# Replacements in a nanobody against a thiamine-binding protein domain

The target is a thiamine-binding protein domain-containing protein from the Terrabacteria group.

Target sequence: MGLLSRPQTGGLRGNRTVVNTCRVEFVIEPFSDGQPGAHVLAGISAIEAQGLMVAMGPFGSVVEGPTEAVSDAISSMVKSAMADGANRVLVEVTTAP

Starting nanobody, numbered sequentially along the chain: EVQLVESGGGLVQPGGSLRLSCAASGRTSNTFGMGWYRQAPGKGRELVAGIFPSLGHTGYADSVKGRFTISRDNAKNTLYLQMNSLRPEDTAVYYCAFELLDRALRQLTLTTYWGQGTLVTVSS

Modelled complex:
Amino acid sequence: MGLLSRPQTGGLRGNRTVVNTCRVEFVIEPFSDGQPGAHVLAGISAIEAQGLMVAMGPFGSVVEGPTEAVSDAISSMVKSAMADGANRVLVEVTTAP
Amino acid sequence: EVQLVESGGGLVQPGGSLRLSCAASGRTSNTFGMGWYRQAPGKGRELVAGIFPSLGHTGYADSVKGRFTISRDNAKNTLYLQMNSLRPEDTAVYYCAFELLDRALRQLTLTTYWGQGTLVTVSS
Repeated sequence: MGLLSRPQTGGLRGNRTVVNTCRVEFVIEPFSDGQPGAHVLAGISAIEAQGLMVAMGPFGSVVEGPTEAVSDAISSMVKSAMADGANRVLVEVTTAP
Repeated sequence: EVQLVESGGGLVQPGGSLRLSCAASGRTSNTFGMGWYRQAPGKGRELVAGIFPSLGHTGYADSVKGRFTISRDNAKNTLYLQMNSLRPEDTAVYYCAFELLDRALRQLTLTTYWGQGTLVTVSS
């Protein structure tokens, strides 16, 4: 494996160059009193389990990363948030600057 | 830096109405979200209503849906909360907040700016 006979498969082009990256802004509803509710925490945790860092604020959250990884993480986030009581998840995916 | 000044709080009877205003000054580009939180005595601060410009969405806490309306006047850089059919449980200090998405030193961050709060009391 360290023989480099198998390429890195992360962002497809992540070995020595900038990989294709995206930014996802998202909101998980309903809004909770005082603290993020179970549905919000479930969604955030699903993204973090994929190894991504979430910038979490009082209104919503943002994640950036390689497009393949972020896409997989958002799929997991939606599943987990809905399973724990989310009734709406809004996302916007854009190219990262 | 962003500075926020709330106004419009006061004493009102149940069933009444108030309109809160939040004037924003300073840099407000890259705003991820803007909205209103409230905090009743002895309770945590809760999100009441928010506008999310990039998502094109306006969201409300279930407890205020149908009674409260958040809006923005872009020309005046002012956020409003129209509160109708007020109830005693709406009594709280209401806080305006703007959340900006920034990149500094290649790190993505959300920075929240808060106003000082305006008291709303709903009582007979």

All structures and binding effects here are model predictions, and experiments might show otherwise.

## Trial 1: G35F

Problem: How does G35F in CDR1 compare with the baseline, the best design so far?

Solution: Predicted binding is about the same. F35 packs against target F59, which glycine only grazes, but binder F32 loses F59 and binder Y37 loses target P58, including a backbone hydrogen bond. These changes may cancel. Only improvements carry forward, so the baseline stays.

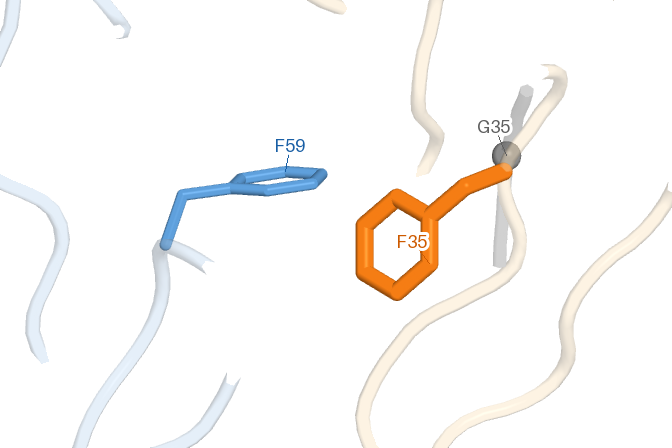
G35F beside target F59, with the old side chain gray, the new one orange and target residues blue. Each close-up shows one of several predicted models, with close polar atoms joined by dashes; the discussion ignores those that don't recur across predictions.

## Trial 2: S54Q

Problem: What does the longer side chain of S54Q do in CDR2?

Solution: It leaves predicted binding essentially unchanged. Serine skims target E25 and E92, while glutamine rests against E25, a contact that apparently adds little.

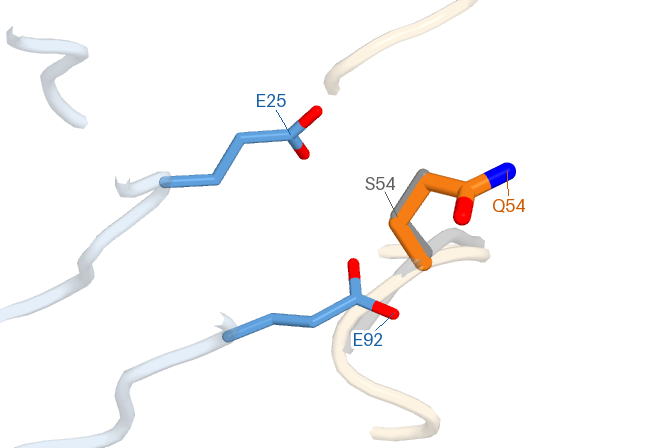
S54Q with target E25 and E92.

## Trial 3: T112D

Problem: What follows when T112D puts a negative charge in CDR3?

Solution: The variant is predicted to bind more weakly. Threonine packs against target P58, and with aspartate the nanobody cannot be placed reliably. A carboxylate may be a poor neighbor for the nonpolar proline ring.

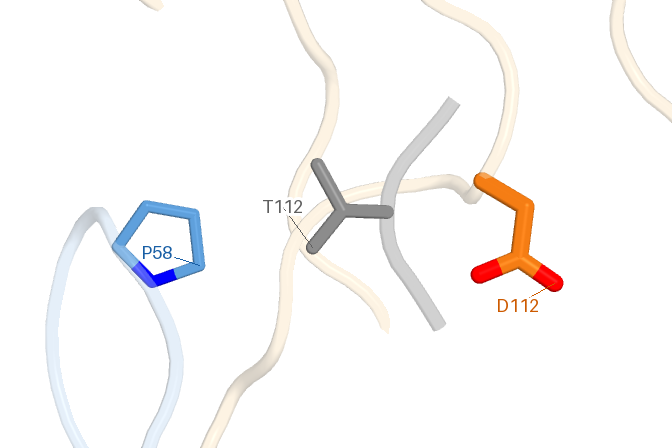
T112D overlaid on the baseline pose, near target P58.

## Trial 4: F32M

Problem: How does F32M, a flexible chain in place of a CDR1 ring, fare?

Solution: Computed binding hardly moves. F32 lies across target E25, F59, G60, S61 and V62, whereas methionine keeps only E25. The contacts do not explain why this loss costs so little.

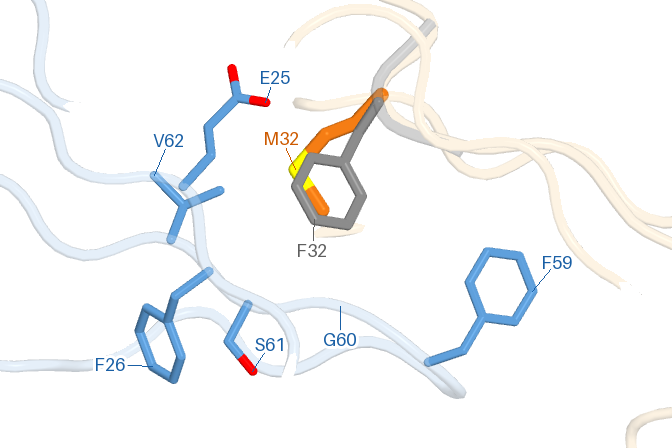
F32M among target E25, F59, G60, S61 and V62.

## Trial 5: T112G

Problem: What happens when T112G removes this CDR3 side chain?

Solution: The design is predicted to bind more weakly, and its pose is uncertain. Glycine has no side chain to offer target P58. Since aspartate also loses ground, threonine's branched shape may matter, either for packing or for steadying the binder's backbone.

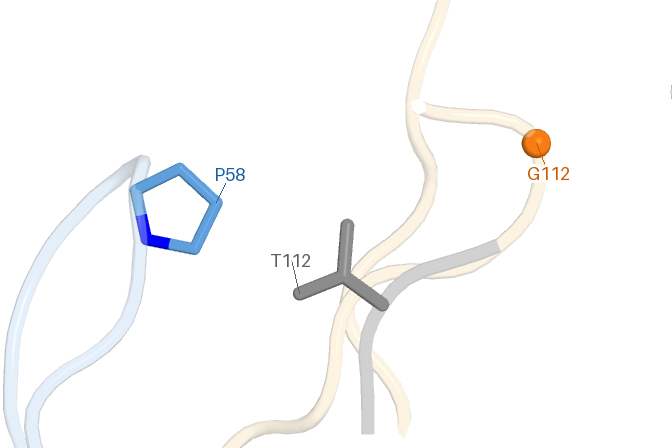
T112G overlaid on the baseline pose, near target P58.

## Trial 6: L55I

Problem: Does moving a branch point with L55I matter in CDR2?

Solution: Predicted binding stays level. Leucine touches target V27, L90, V91 and E92, while isoleucine touches F26 and L90. Binder T112 also loses target P58, suggesting that this contact alone does not explain the value of threonine.

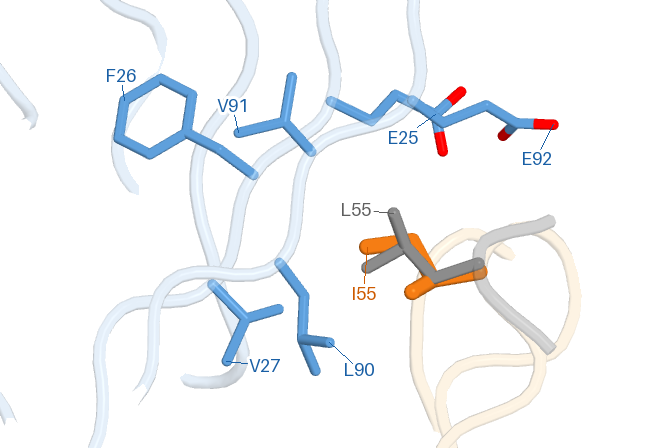
L55I with target F26, V27, L90, V91 and E92.

## Trial 7: S54Y

Problem: What does an aromatic ring, introduced by S54Y, do in CDR2?

Solution: This nanobody is predicted to bind more weakly. Serine sits lightly beside target E25 and E92, and tyrosine yields no dependable pose. Glutamine is tolerated, so the difficulty may be the ring's rigid bulk.

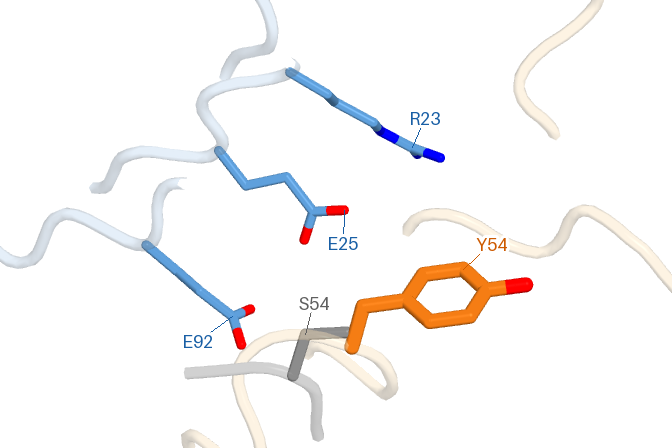
S54Y near target R23, E25 and E92.

## Trial 8: L55D/L110Y

Problem: How does L55D/L110Y, spanning CDR2 and CDR3, compare with the baseline?

Solution: The pair is predicted to bind far more weakly, with no reliable placement. In the baseline, L55 meets target V27, L90, V91 and E92, and L110 meets target A55, M56 and V62. Aspartate might be repelled by E92 and tyrosine might crowd its site, but their effects cannot be separated.

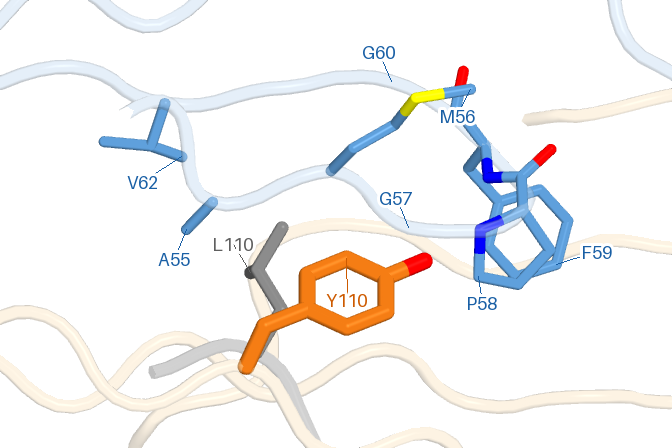
L110Y overlaid on the baseline pose, near target A55, M56 and V62.

## Trial 9: F32T/E99Y

Problem: What results from F32T/E99Y, which removes a ring from CDR1 and adds one to CDR3?

Solution: The variant is predicted to bind more weakly, in an uncertain pose. Baseline F32 covers target E25 and F59 through V62. E99 lies along target G57, P58 and F59 and hydrogen-bonds to the F59 backbone. Tyrosine may fit that turn poorly, though threonine could also be responsible.

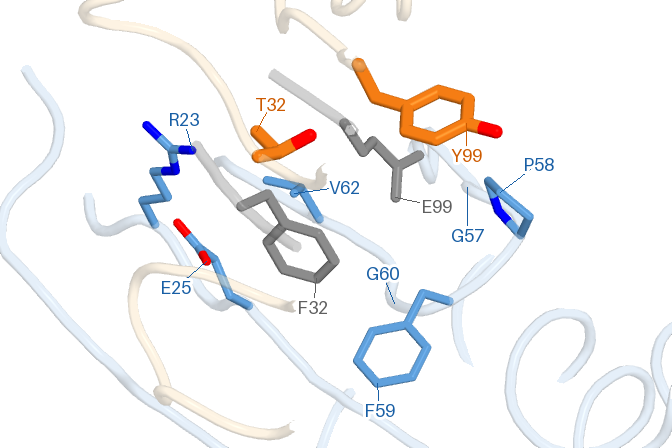
F32T/E99Y with target E25, G57, P58, F59, G60 and V62.

## Trial 10: R103H

Problem: What is the effect of R103H in CDR3?

Solution: Little changes in predicted binding. Arginine forms a salt bridge with target E64 but sits near the positive target R23. Mostly neutral histidine hydrogen-bonds to E64 instead, plausibly giving up attraction and repulsion together.

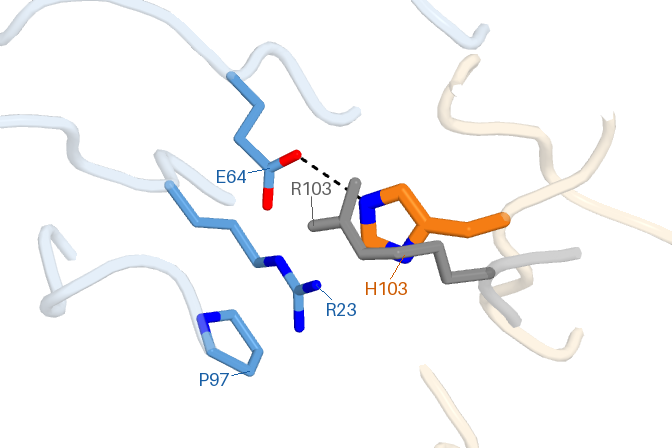
R103H with target R23 and E64.

## Trial 11: E99K/L101F

Problem: How does CDR3 respond to a charge reversal and an added ring in E99K/L101F?

Solution: The pair is predicted to bind more weakly and cannot be positioned with confidence. Baseline E99 follows target G57 through F59, and L101 packs against target R23 and V62. Lysine cannot accept a backbone hydrogen bond as glutamate can, and phenylalanine needs more room than leucine. Either could contribute.

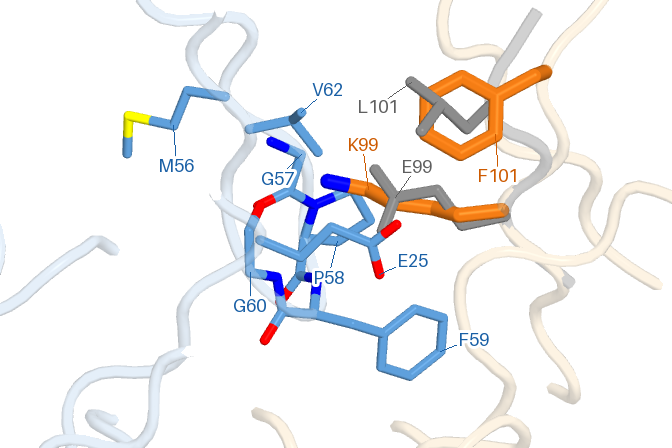
E99K/L101F overlaid on the baseline pose, near target G57, P58, F59 and V62.

## Trial 12: L55A

Problem: What happens when L55A trims this CDR2 side chain to a methyl group?

Solution: Expected binding is much as before. Alanine gives up leucine's packing on target V27, L90 and V91 and only brushes E92. Binder F32 loses target F59, E99 loses its hydrogen bond to that residue, and L101 loses target R23. None of these contacts seems essential.

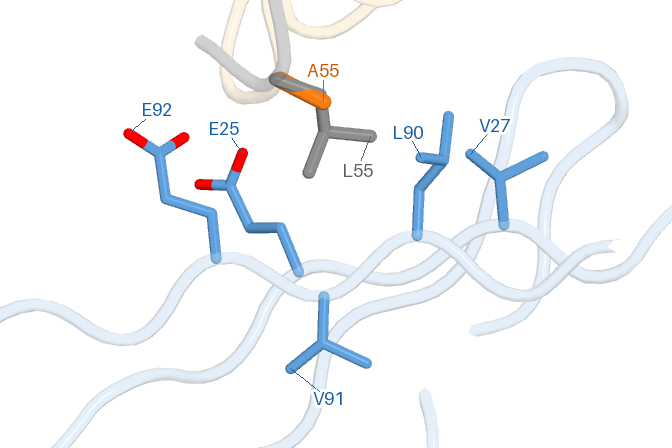
L55A with target V27, L90, V91 and E92.

## Trial 13: S54G/L55I

Problem: How do the neighboring CDR2 replacements S54G/L55I fare together?

Solution: They roughly match the baseline in predicted binding. Like serine, G54 grazes target E25 and E92. I55 keeps target V27 and L90 and trades V91 and E92 for E25. This part of the loop seems to tolerate several arrangements.

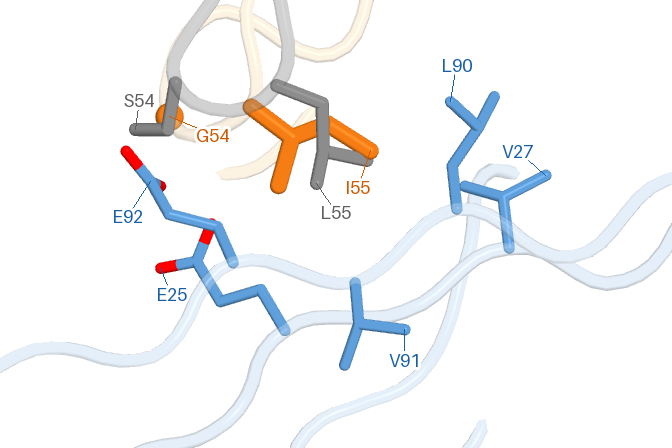
S54G/L55I with target E25, V27, L90, V91 and E92.

## Trial 14: L110P

Problem: What does L110P do to CDR3?

Solution: With proline, the nanobody is predicted to bind more weakly, and no trustworthy pose emerges. Leucine reaches target A55, M56 and V62. Proline is shorter and restricts the backbone, so it may disturb both this nonpolar packing and the loop's shape.

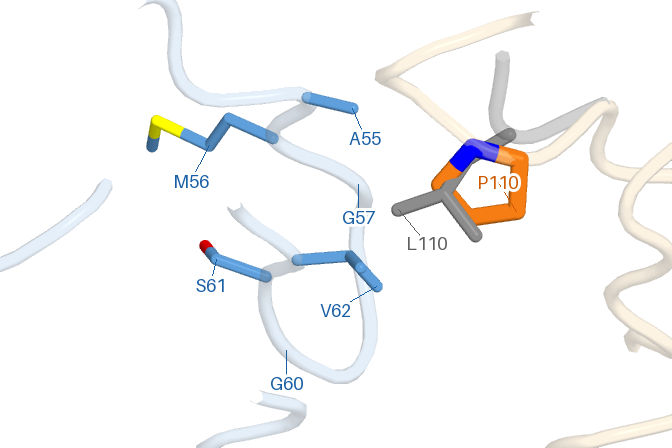
L110P overlaid on the baseline pose, near target A55, M56 and V62.

## Trial 15: F32Y/L101F

Problem: What comes of F32Y/L101F, which enlarges side chains in CDR1 and CDR3?

Solution: The design is predicted to bind more weakly, with its placement in doubt. Baseline F32 and L101 both touch target V62, so larger residues might crowd there. L101F also appears in the weaker pair of trial 11, but neither trial isolates it.

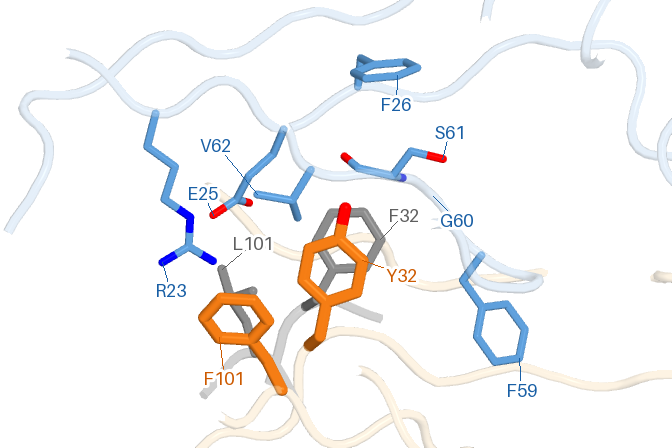
F32Y/L101F with target R23, E25, F59 and V62.

## Trial 16: L101Q

Problem: How does the polar replacement L101Q fare in CDR3?

Solution: The prediction shows no real change in binding. Leucine's packing on target R23 and V62 gives way to hydrogen bonds with target R23 and E25, while binder F32 loses target F59. An amide can both donate and accept hydrogen bonds, which may compensate.

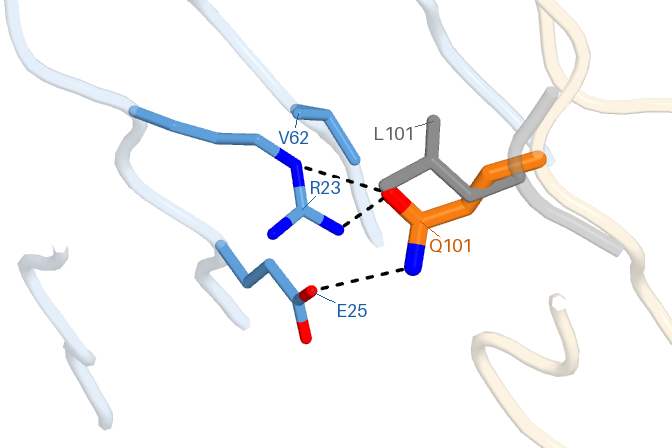
L101Q with target R23, E25 and V62.

## Trial 17: H57Y

Problem: What does exchanging one ring for another with H57Y do in CDR2?

Solution: The variant is predicted to bind more tightly. Histidine hydrogen-bonds to target E29 and packs against L90. Tyrosine keeps both contacts, adds a hydrogen bond to target R88, and packs along E29 and R88. Its longer, hydroxyl-tipped ring probably suits this mix of charged tips and nonpolar stems. H57Y joins the baseline.

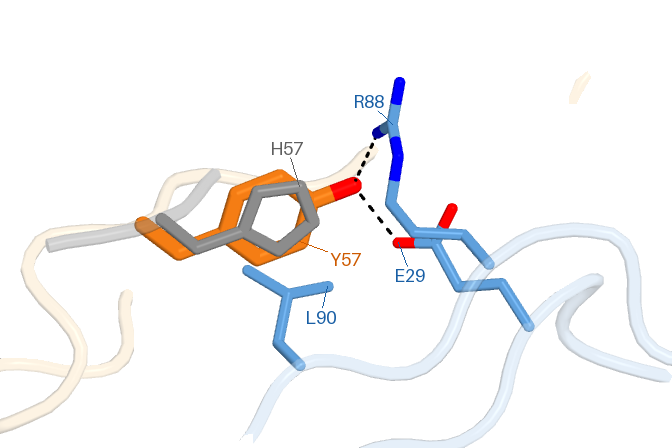
H57Y with target E29, R88 and L90.

## Trial 18: F52I/R106G

Problem: What happens when F52I/R106G shrinks side chains in CDR2 and CDR3?

Solution: The pair is predicted to bind far more tightly than the H57Y baseline. F52 touches target V27, F31 and F59, while I52 keeps only F59. Binder Y57 now reaches V27 and F31, and binder L55 shifts from V27 to target E25. Binder F32 loses target F59, and binder E46 stops packing against target D33.

Isoleucine may make room for the tyrosine. Position 106 has no lasting target contact before or after, but glycine could change how CDR3 bends, so neither replacement can take sole credit. Both enter the baseline.

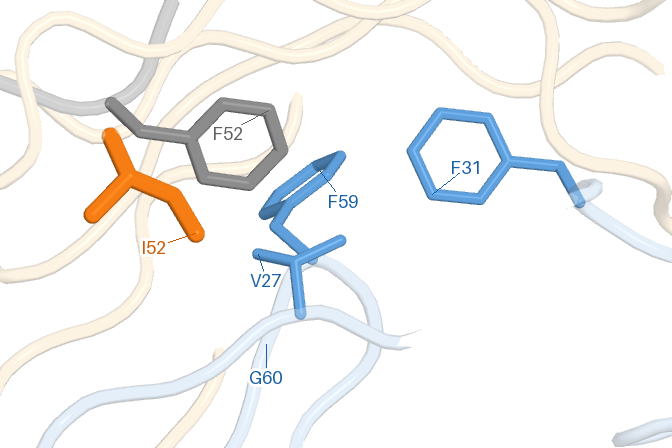
F52I with target V27, F31 and F59.

## Trial 19: T109I/L110V

Problem: How does T109I/L110V in CDR3 compare with the updated baseline?

Solution: It is predicted to bind more weakly, so the baseline stands. Position 109 only grazes target A55 either way. V110 keeps leucine's contacts with target A55 and M56 and adds G57, while binder F32 gains target S61 and L55 gains target F26. However, binder Y37 loses its hydrogen bond to the target P58 backbone, A97 loses target F59, and E99 loses target G57. Together, the replacements may loosen the hold on that turn.

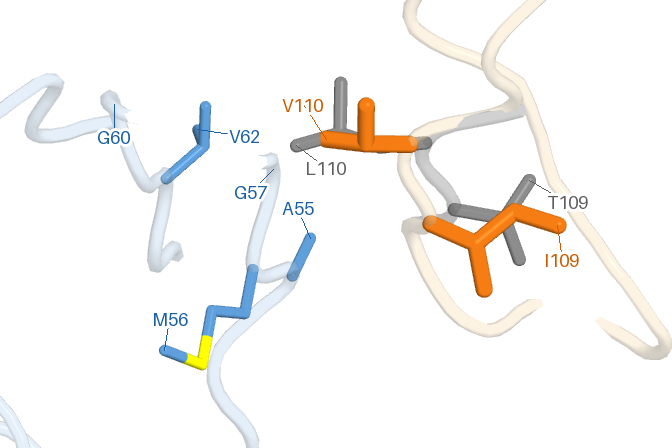
T109I/L110V with target A55, M56, G57 and V62.

## The resulting design

The best design carries F52I/H57Y/R106G. It is predicted to bind far more tightly than the starting nanobody, with moderate confidence in its modelled interface.

Final sequence: EVQLVESGGGLVQPGGSLRLSCAASGRTSNTFGMGWYRQAPGKGRELVAGIIPSLGYTGYADSVKGRFTISRDNAKNTLYLQMNSLRPEDTAVYYCAFELLDRALGQLTLTTYWGQGTLVTVSS

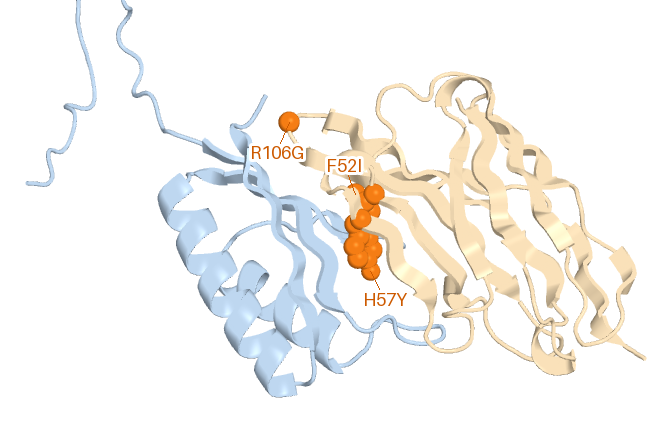
The whole final complex, with the target pale blue, the binder pale orange and the changed side chains as orange spheres.

## What this target wants from a binder

The predictions favor enclosing the target's P58 and F59 turn. Binder Y37 packs on both residues and hydrogen-bonds to the backbone, supported by the nonpolar L47, I52 and A97 and by E99 and T112. Nearby, they favor keeping leucine at binder position 110, against target A55 and M56.

Over target V27, E29, F31 and L90, the predictions favor tyrosine at binder position 57, combining broad packing with a hydrogen bond to E29. The largest predicted gain comes from adding I52 and G106 together.

Other binder positions allow more choice. Methionine serves about as well as phenylalanine at 32, glutamine is tolerated at 54 and 101, isoleucine or alanine at 55, and histidine at 103, facing target E64.

The predictions disfavor aspartate or glycine at 112, tyrosine at 54 and proline at 110. L55D/L110Y, F32T/E99Y, E99K/L101F, F32Y/L101F and T109I/L110V are disfavored as pairs, with individual blame unresolved.